The target is a type II secretion system protein GspE N-terminal domain-containing protein from a Planctomycetota bacterium.

Target sequence: MSSFNRTPRPKLGEILIDMGLVTEEQVQQALGVQETTKETLGSIMVDMGCLSDSDFTRTLVMEYQLPYIILENYELDEELASLLSAEFLHSHKLLPFDRIGDTLLCAVTEVPREEILEEITRQTGCKPGLYAASLSEVNRYLSHLAPLKQQVPAEAVDQS

Starting binder sequence: RRRRRRRRLRRVLEKAARLHPRVIKGYGSERAAKIFTREEREFGLGFFLKHLKEILEDFLESQ

Folding the sequences together gives this model.
Amino acid sequence: MSSFNRTPRPKLGEILIDMGLVTEEQVQQALGVQETTKETLGSIMVDMGCLSDSDFTRTLVMEYQLPYIILENYELDEELASLLSAEFLHSHKLLPFDRIGDTLLCAVTEVPREEILEEITRQTGCKPGLYAASLSEVNRYLSHLAPLKQQVPAEAVDQS
Amino acid sequence: RRRRRRRRLRRVLEKAARLHPRVIKGYGSERAAKIFTREEREFGLGFFLKHLKEILEDFLESQ
């Protein structure tokens, strides 16, 4: 058995396994899909049907101690989406929706690594404040507010 | 001390006052009830209140 050559599990994958929401095999399958699609792990697992959008949202709130937001009834400051490139927003499933003082409120469906948070600060001058939101809502708002340009070379050959 | 500091504070408080009810409404929604237990909603509200406090504290320190 040479399973040791498999992709190391990210922190999110470990959390989901520990909660009993997914198996290690499901995480490894999703990581394999991620190699070709460049989608976020949570998005892939929801699309695979092994993780519901609700369970994923609950995980973000409870395990990462994030406040929860429902974007549908929020009066978004739509200009904030142009503070970062559409490619950046889509790559990280991140939507700025308000700014209070020097804090940029961002709806997320994964907790970005520290280097990504530092990049947001470098480009915007604001400290990111993270809010868990449903994957379907974030995807819908990104498609509308931050459409990608004609070229999408990062999309996998697989299907798009 | 300066009038600009007072105007900035007022704007921050106004935005926080707008954010607060939207977040609270979300936690009280039927959608949230399908995601969270009652106890989990109370924890989540705590996370929000801590976050809001941090926003205000960070702003006050920067004045």
């Amino acid at each position: 058995m040479s399973s040791f050559n498999r992709t190391p599990r990210p922190k999110l994958g470990e959390i989901l396994i520990d909660m009993g929401l997914v198996t290690e095999e499901q995480v490894q399958q999703a990581l394999g899909v991620q190699e070709t699609t460049k989608e976020t792990l949570g998005s892939i697992m929801v699309d695979m049907g092994c993780l519901s959008d609700s369970d994923f949202t609950r995980t973000l709130v409870m395990e990462y101690q994030l406040p929860y937001i429902i974007l549908e009834n929020y009066e978004l400051d739509e200009e904030l989406a142009s503070l970062l490139s559409a490619e950046f927003l889509h790559s990280h499933k991140l939507l700025p929706f308000d700014r209070i003082g020097d804090t940029l409120l961002c709806a997320v469906t994964e907790v970005p690594r520290e280097e990504i948070l530092e990049e947001i600060t470098r480009q915007t001058g604001c400290k990111p404040g993270l809010y868990a939101a449903s994957l379907s809502e974030v995807n819908r708002y990104l498609s509308h507010l931050a459409p990608l340009k004609q070229q999408v070379p990062a999309e996998a050959v697989d299907q798009s | 001390r300066r009038r600009r500091r007072r105007r900035r504070l007022r704007r921050v408080l106004e935005k926080a006052a707008r954010l607060h009810p939207r977040v609270i409404k979300g936690y009280g929604s039927e959608r949230a009830a399908k995601i969270f237990t009652r106890e989990e909603r109370e924890f989540g509200l705590g996370f929000f209140l801590k976050h809001l406090k941090e926003i205000l504290e960070d702003f006050l320190e920067s004045q």

All structures and binding effects are predictions from computer-modelled interfaces, not measurements.

## Candidate 1: V23F, G26Q, D58I

In the starting binder, which is the initial baseline, V23 grazes target Y68, I69 and Y131, G26 lies beside target Y68 and I70, and D58 forms a salt bridge with target K127. Mutating all three is predicted to impair binding severely. The candidate cannot be placed reliably on the target. One possible cause is that phenylalanine needs more room than position 23 offers.

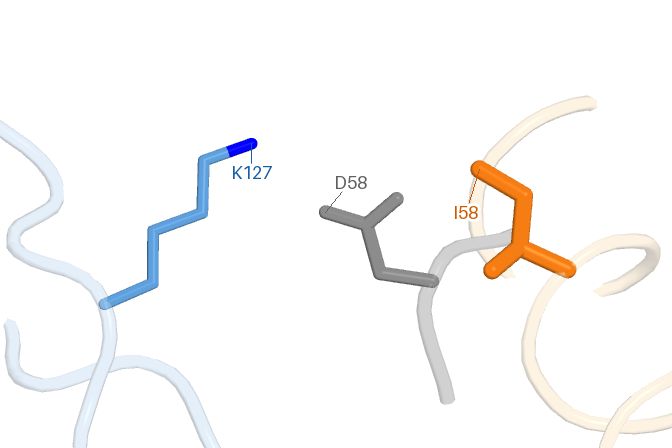
D58I near target K127, with the candidate overlaid on the baseline pose, the old side chain in gray, the new one in orange and the target in blue. Throughout, dashed lines are the polar contacts of just the one model drawn; the text follows the consensus of the predictions, so the two can differ.

## Candidate 2: I35F, F36M

Binder I35 and F36 both rest against target R58 and Y68, with I35 also reaching target S54 and F36 reaching target V61. The paired mutations are expected to reduce affinity sharply. No convincing complex emerges. Both replacements are hydrophobic, which suggests that this patch also depends on side-chain shape.

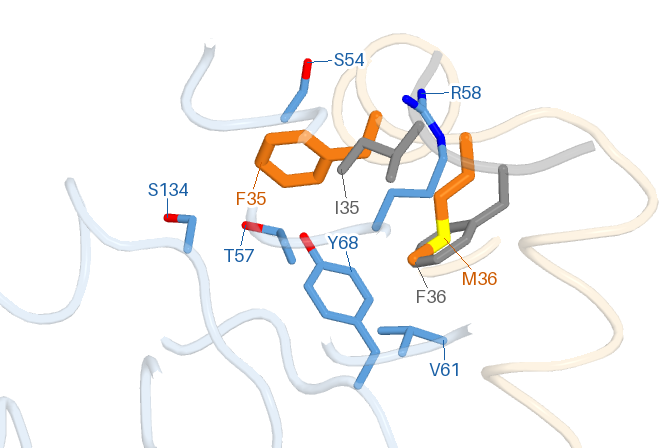
I35F and F36M with target S54, T57, R58, V61, Y68 and S134.

## Candidate 3: L19Y, F43N, S62Y

Binder L19, in helix 1, contacts target Y74, I100 and L105. In helix 3, F43 lies against target M62 and S62 brushes target D102. This combination is predicted to be highly damaging.

Y19 keeps the leucine's partners and adds packing and a hydrogen bond to target Y131. N43 still meets M62, while Y62 has no stable partner. Elsewhere, binder I35 loses target Y68 and binder F48 loses target P67, so the added hydrogen bond may come at the expense of the wider fit.

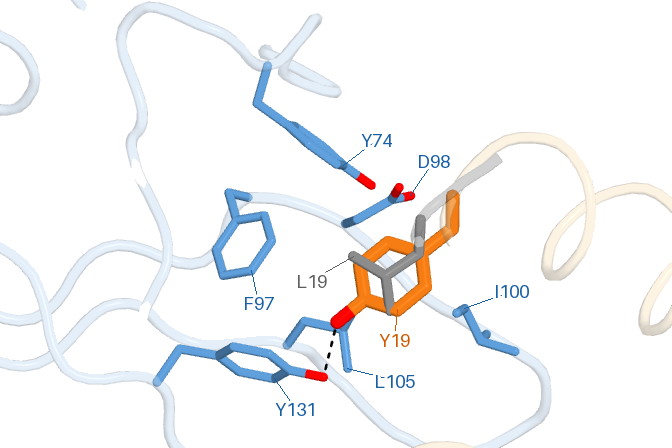
L19Y among target Y74, F97, D98, I100, L105 and Y131.

## Candidate 4: A16S, L19I

Binder A16 only skims target I100, while L19, one turn along, packs against target Y74, I100 and L105. A large loss of affinity is expected from these mutations. S16 makes no lasting contact, I19 retains only Y74, and several other contacts rearrange. Isoleucine branches closer to the backbone than leucine and may fill this site poorly, although the polar serine could also contribute.

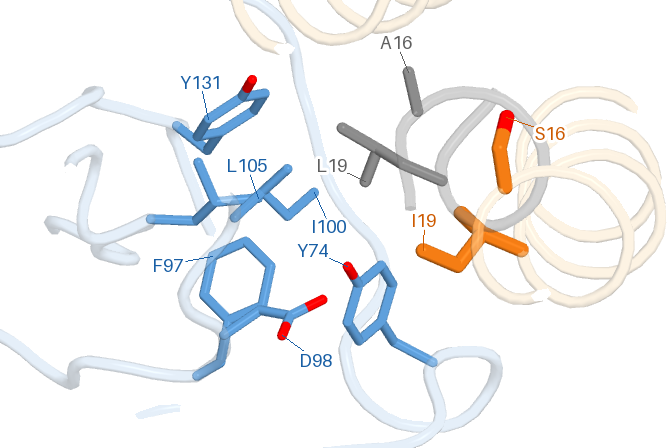
L19I and A16S with target residues including Y74, I100 and L105.

## Candidate 5: R10E, K50E

Neither R10 in binder helix 1 nor K50 in helix 3 contacts the target consistently. Reversing both charges is predicted to diminish binding greatly. The glutamates also stay out of contact. Binder R31 gains a salt bridge to target E72, but binder K15, L19 and R22 lose contacts with target R99, L105 and Y74, respectively. Local contacts do not explain these shifts, and altered overall charge is only a possibility.

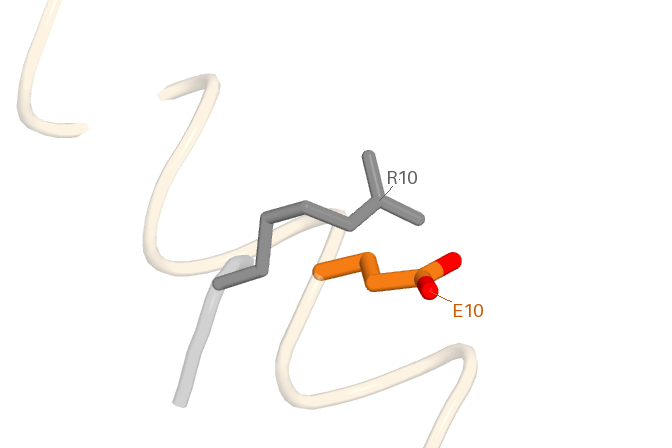
R10E, with no target residue close enough to be drawn.

## Candidate 6: R22Y, S29V

Binder R22 hydrogen bonds to the backbone of target N73, leans on target Y74 and forms a salt bridge with target E75. S29, in a binder loop, lightly touches target I70. Together the mutations are expected to hurt binding badly. With no dependable pose, the cause remains open: the loop may not accept a branched valine, or the tyrosine hydroxyl may fit poorly.

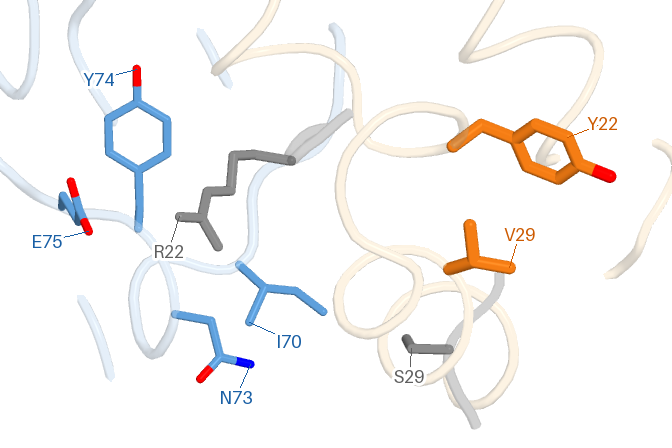
R22Y and S29V overlaid on the baseline pose, beside target I70, N73, Y74 and E75.

## Candidate 7: V23W, I55K

Binder V23 sits just within reach of target Y68, I69 and Y131, and binder I55 packs against target I100 and T103. The two replacements are predicted to be very damaging, and the binding mode becomes uncertain. Tryptophan may overcrowd position 23, while lysine would bring a charge against the nonpolar I100. Either could be responsible.

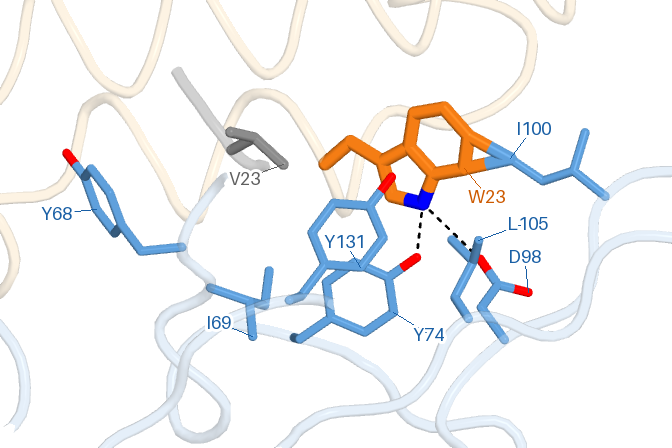
V23W with target residues including Y68, I69, Y74 and Y131.

## Candidate 8: K15Y, E40V, F48L

Binder K15 forms a salt bridge with target D98, hydrogen bonds to the target R99 backbone and contacts target I100. Binder E40 pairs with target R58 and touches target M62, while binder F48 covers target P67 and Y131. Changing all three is expected to reduce affinity substantially. No trustworthy pose results, plausibly because polar anchors and aromatic packing are removed together.

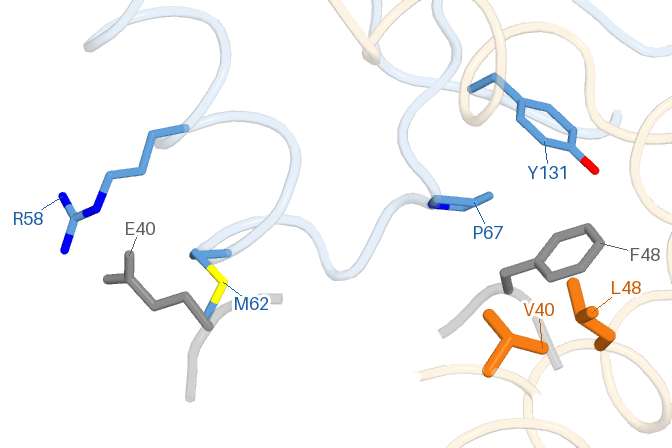
E40V and F48L overlaid on the baseline pose, with target R58, M62, P67 and Y131.

## Candidate 9: L19Y, R31E, F48I

R31, in binder helix 2, reaches three target residues, packing against I70, hydrogen bonding to S134 and forming a salt bridge with E137. Binder L19 contacts target Y74, I100 and L105, and binder F48 contacts target P67 and Y131. The mutations are predicted to impair binding heavily. The complex is poorly defined. Repulsion between binder E31 and target E137 is plausible, but the two reshaped hydrophobic positions may matter as much.

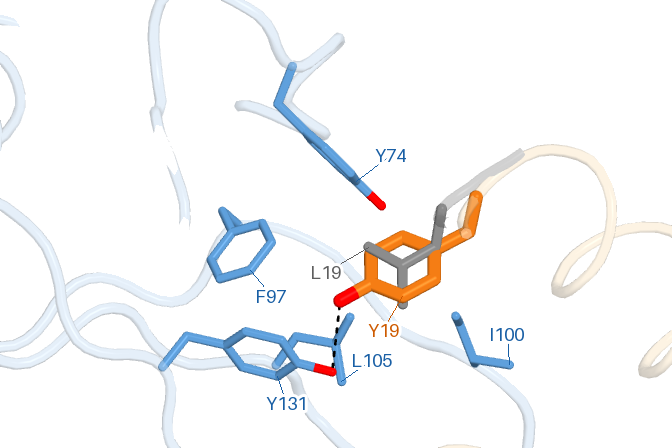
L19Y with target Y74, F97, I100, L105 and Y131.

## Candidate 10: I35D, S62H

Binder I35 nestles against target S54, R58 and Y68, whereas S62, near the binder's C-terminus, hardly meets target D102. This pair is expected to hurt binding considerably, and it yields no reliable placement. The likelier cause is the aspartate, since a short, charged side chain is costly to shield from water and replaces little of isoleucine's packing.

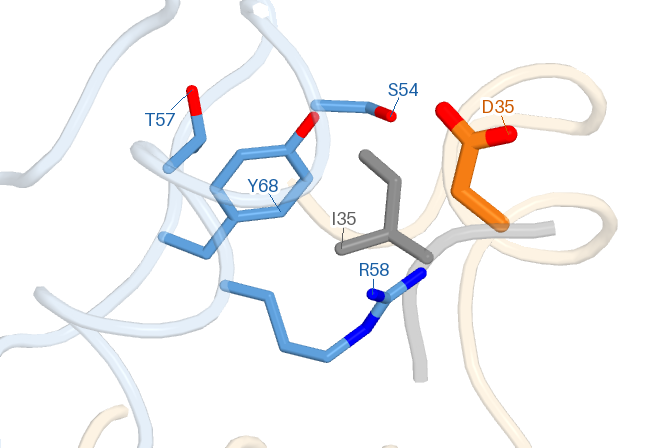
I35D beside target S54, T57, R58 and Y68.

## Candidate 11: R6E, R22F

Binder R6 has no regular target partner, while R22 engages the target's N73 backbone, Y74 ring and E75 carboxylate. Replacing both arginines is predicted to improve binding, and this candidate becomes the baseline.

E6 stays out of contact. F22 gives up the polar interactions and packs against target I69, I70, N73 and Y74. This largely nonpolar surface appears to suit a phenyl ring, although an electrostatic contribution from R6E cannot be excluded.

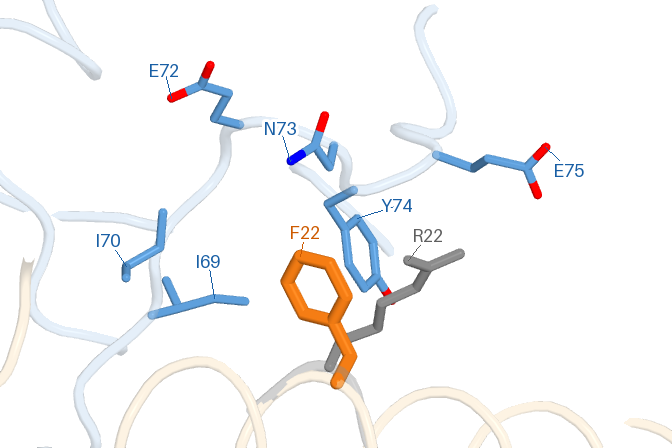
R22F among target I69, I70, E72, N73, Y74 and E75.

## Candidate 12: A16L, G44A, I55V

Binder A16 grazes target I100, G44 in helix 3 lies close to target V61 and P67, and I55 contacts target I100 and T103. Added to R6E and R22F, these mutations are expected to enhance affinity, and all three join the baseline.

L16 now packs against I100, V55 keeps both partners, and A44 only brushes V61. Binder V12, V23 and F47 gain contacts with target I100, I69 and M62, respectively, while binder L19 loses I100. Repacking around I100 may explain the gain, and alanine may steady the helix better than glycine.

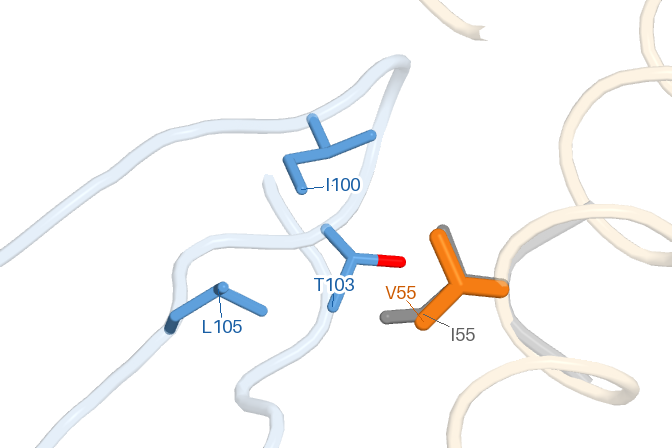
I55V with target I100, T103 and L105.

## Candidate 13: A32K, F47W

A32, in binder helix 2, makes marginal contact with target Y68. Binder F47 spreads across target V61, M62, Q65, L66 and P67. Enlarging both is predicted to diminish binding markedly.

K32 finds no stable partner, and W47 no longer reaches L66 or P67. Helix 1 gains some contacts, but binder R31 loses target I70 and E137. The larger ring may fit poorly, and the new lysine may disturb the neighbouring R31.

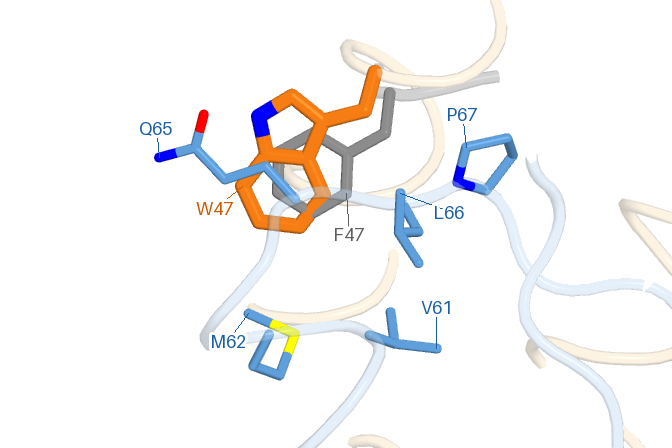
F47W against target V61, M62, Q65, L66 and P67.

## Candidate 14: G26Y, Y27E

Near the end of binder helix 1, G26 skims target I70, while Y27 packs against target Y68 and hydrogen bonds to its backbone. The double mutation is predicted to be strongly damaging.

E27 loses both interactions, and Y26 only grazes I70. Binder L19 gains target Y131, but helix 3 loses contacts with target G101, D102 and G129. A tyrosine one position earlier apparently cannot stand in for Y27, probably because it points in a different direction.

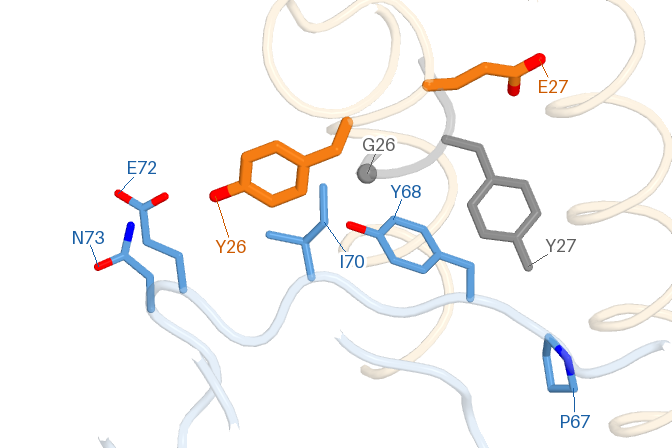
Y27E and G26Y with target P67, Y68, I70, E72 and N73.

## Candidate 15: G26Q, D58I

Binder G26 lies at the edge of target I70, and binder D58 pairs with target K127. These mutations are predicted to be tolerated, with no clear change in binding, and are not carried forward.

Q26 packs against I70 and hydrogen bonds to its backbone, while I58 touches K127 without a salt bridge. A salt bridge gained elsewhere and some lost packing may balance out. The result points to V23F as the main problem in candidate 1, although the baseline differs.

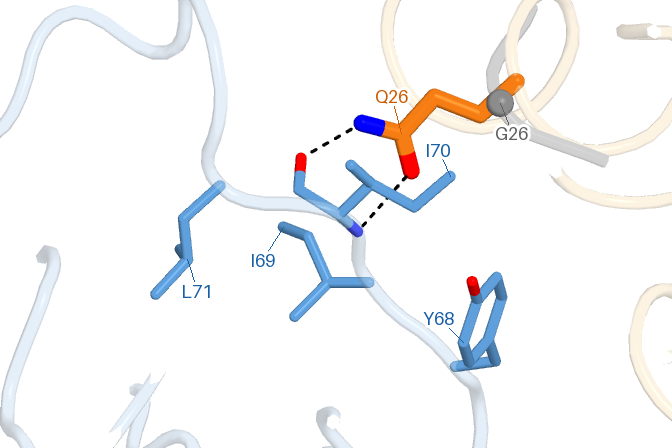
G26Q beside target Y68, I69, I70 and L71.

## Candidate 16: G26Q, K50R

Binder G26, which scarcely reaches target I70, is now mutated along with K50, which has no consistent target contact. Affinity is expected to stay about the same, so the baseline stands.

Q26 again engages I70, and R50 hydrogen bonds to the side chain and backbone of target Q65. Binder L19 loses target L105, and binder F47 loses target M62. The new hydrogen bonds, which compete with water, may merely offset that lost packing.

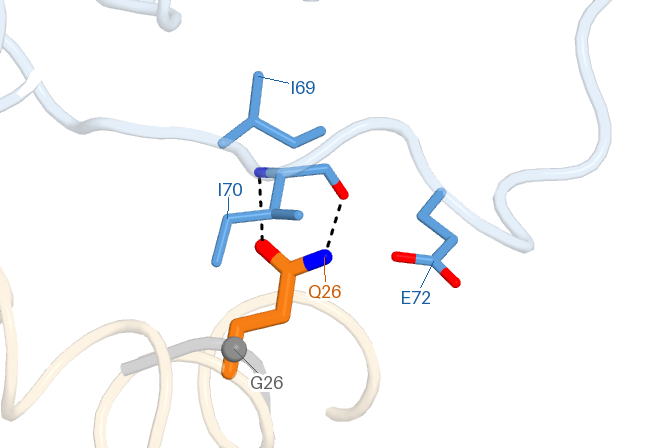
G26Q with target I69, I70 and E72.

## The resulting design

The best predicted binder is candidate 12, which carries R6E, A16L, R22F, G44A and I55V and has a confidently modelled interface.

Final sequence: RRRRRERRLRRVLEKLARLHPFVIKGYGSERAAKIFTREEREFALGFFLKHLKEVLEDFLESQ

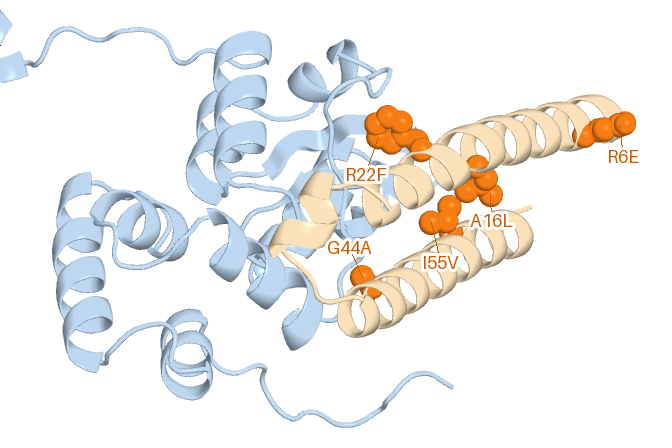
The final complex, with the target in pale blue, the binder in pale orange and side chains that differ from the start as orange spheres.

The predictions favor closely fitted hydrophobic side chains, although every candidate combines mutations and individual preferences remain inferences. In binder helix 1, they favor leucines at 16 and 19 for the target's Y74, I100 and L105 surface, with phenylalanine at 22 and a compact valine at 23 against target I69. Binder Y27, I35 and F36 gather around target Y68. In helix 3, F43, F47, F48 and H51 cover target M62, P67 and Y131, alanine fits at 44, and V55 meets target I100 and T103.

The favored design also keeps positive side chains at binder positions 15 and 31, opposite target D98 and E137. The salt bridges from binder positions 22 and 58 appear replaceable, and extra hydrogen bonds from 26 and 50 bring no clear predicted gain. The predictions argue against large rings at 23, charges at 27, 35 or 55, reshaping L19, I35, F36, F47 or F48, and reversing the charges at 10 and 50 together.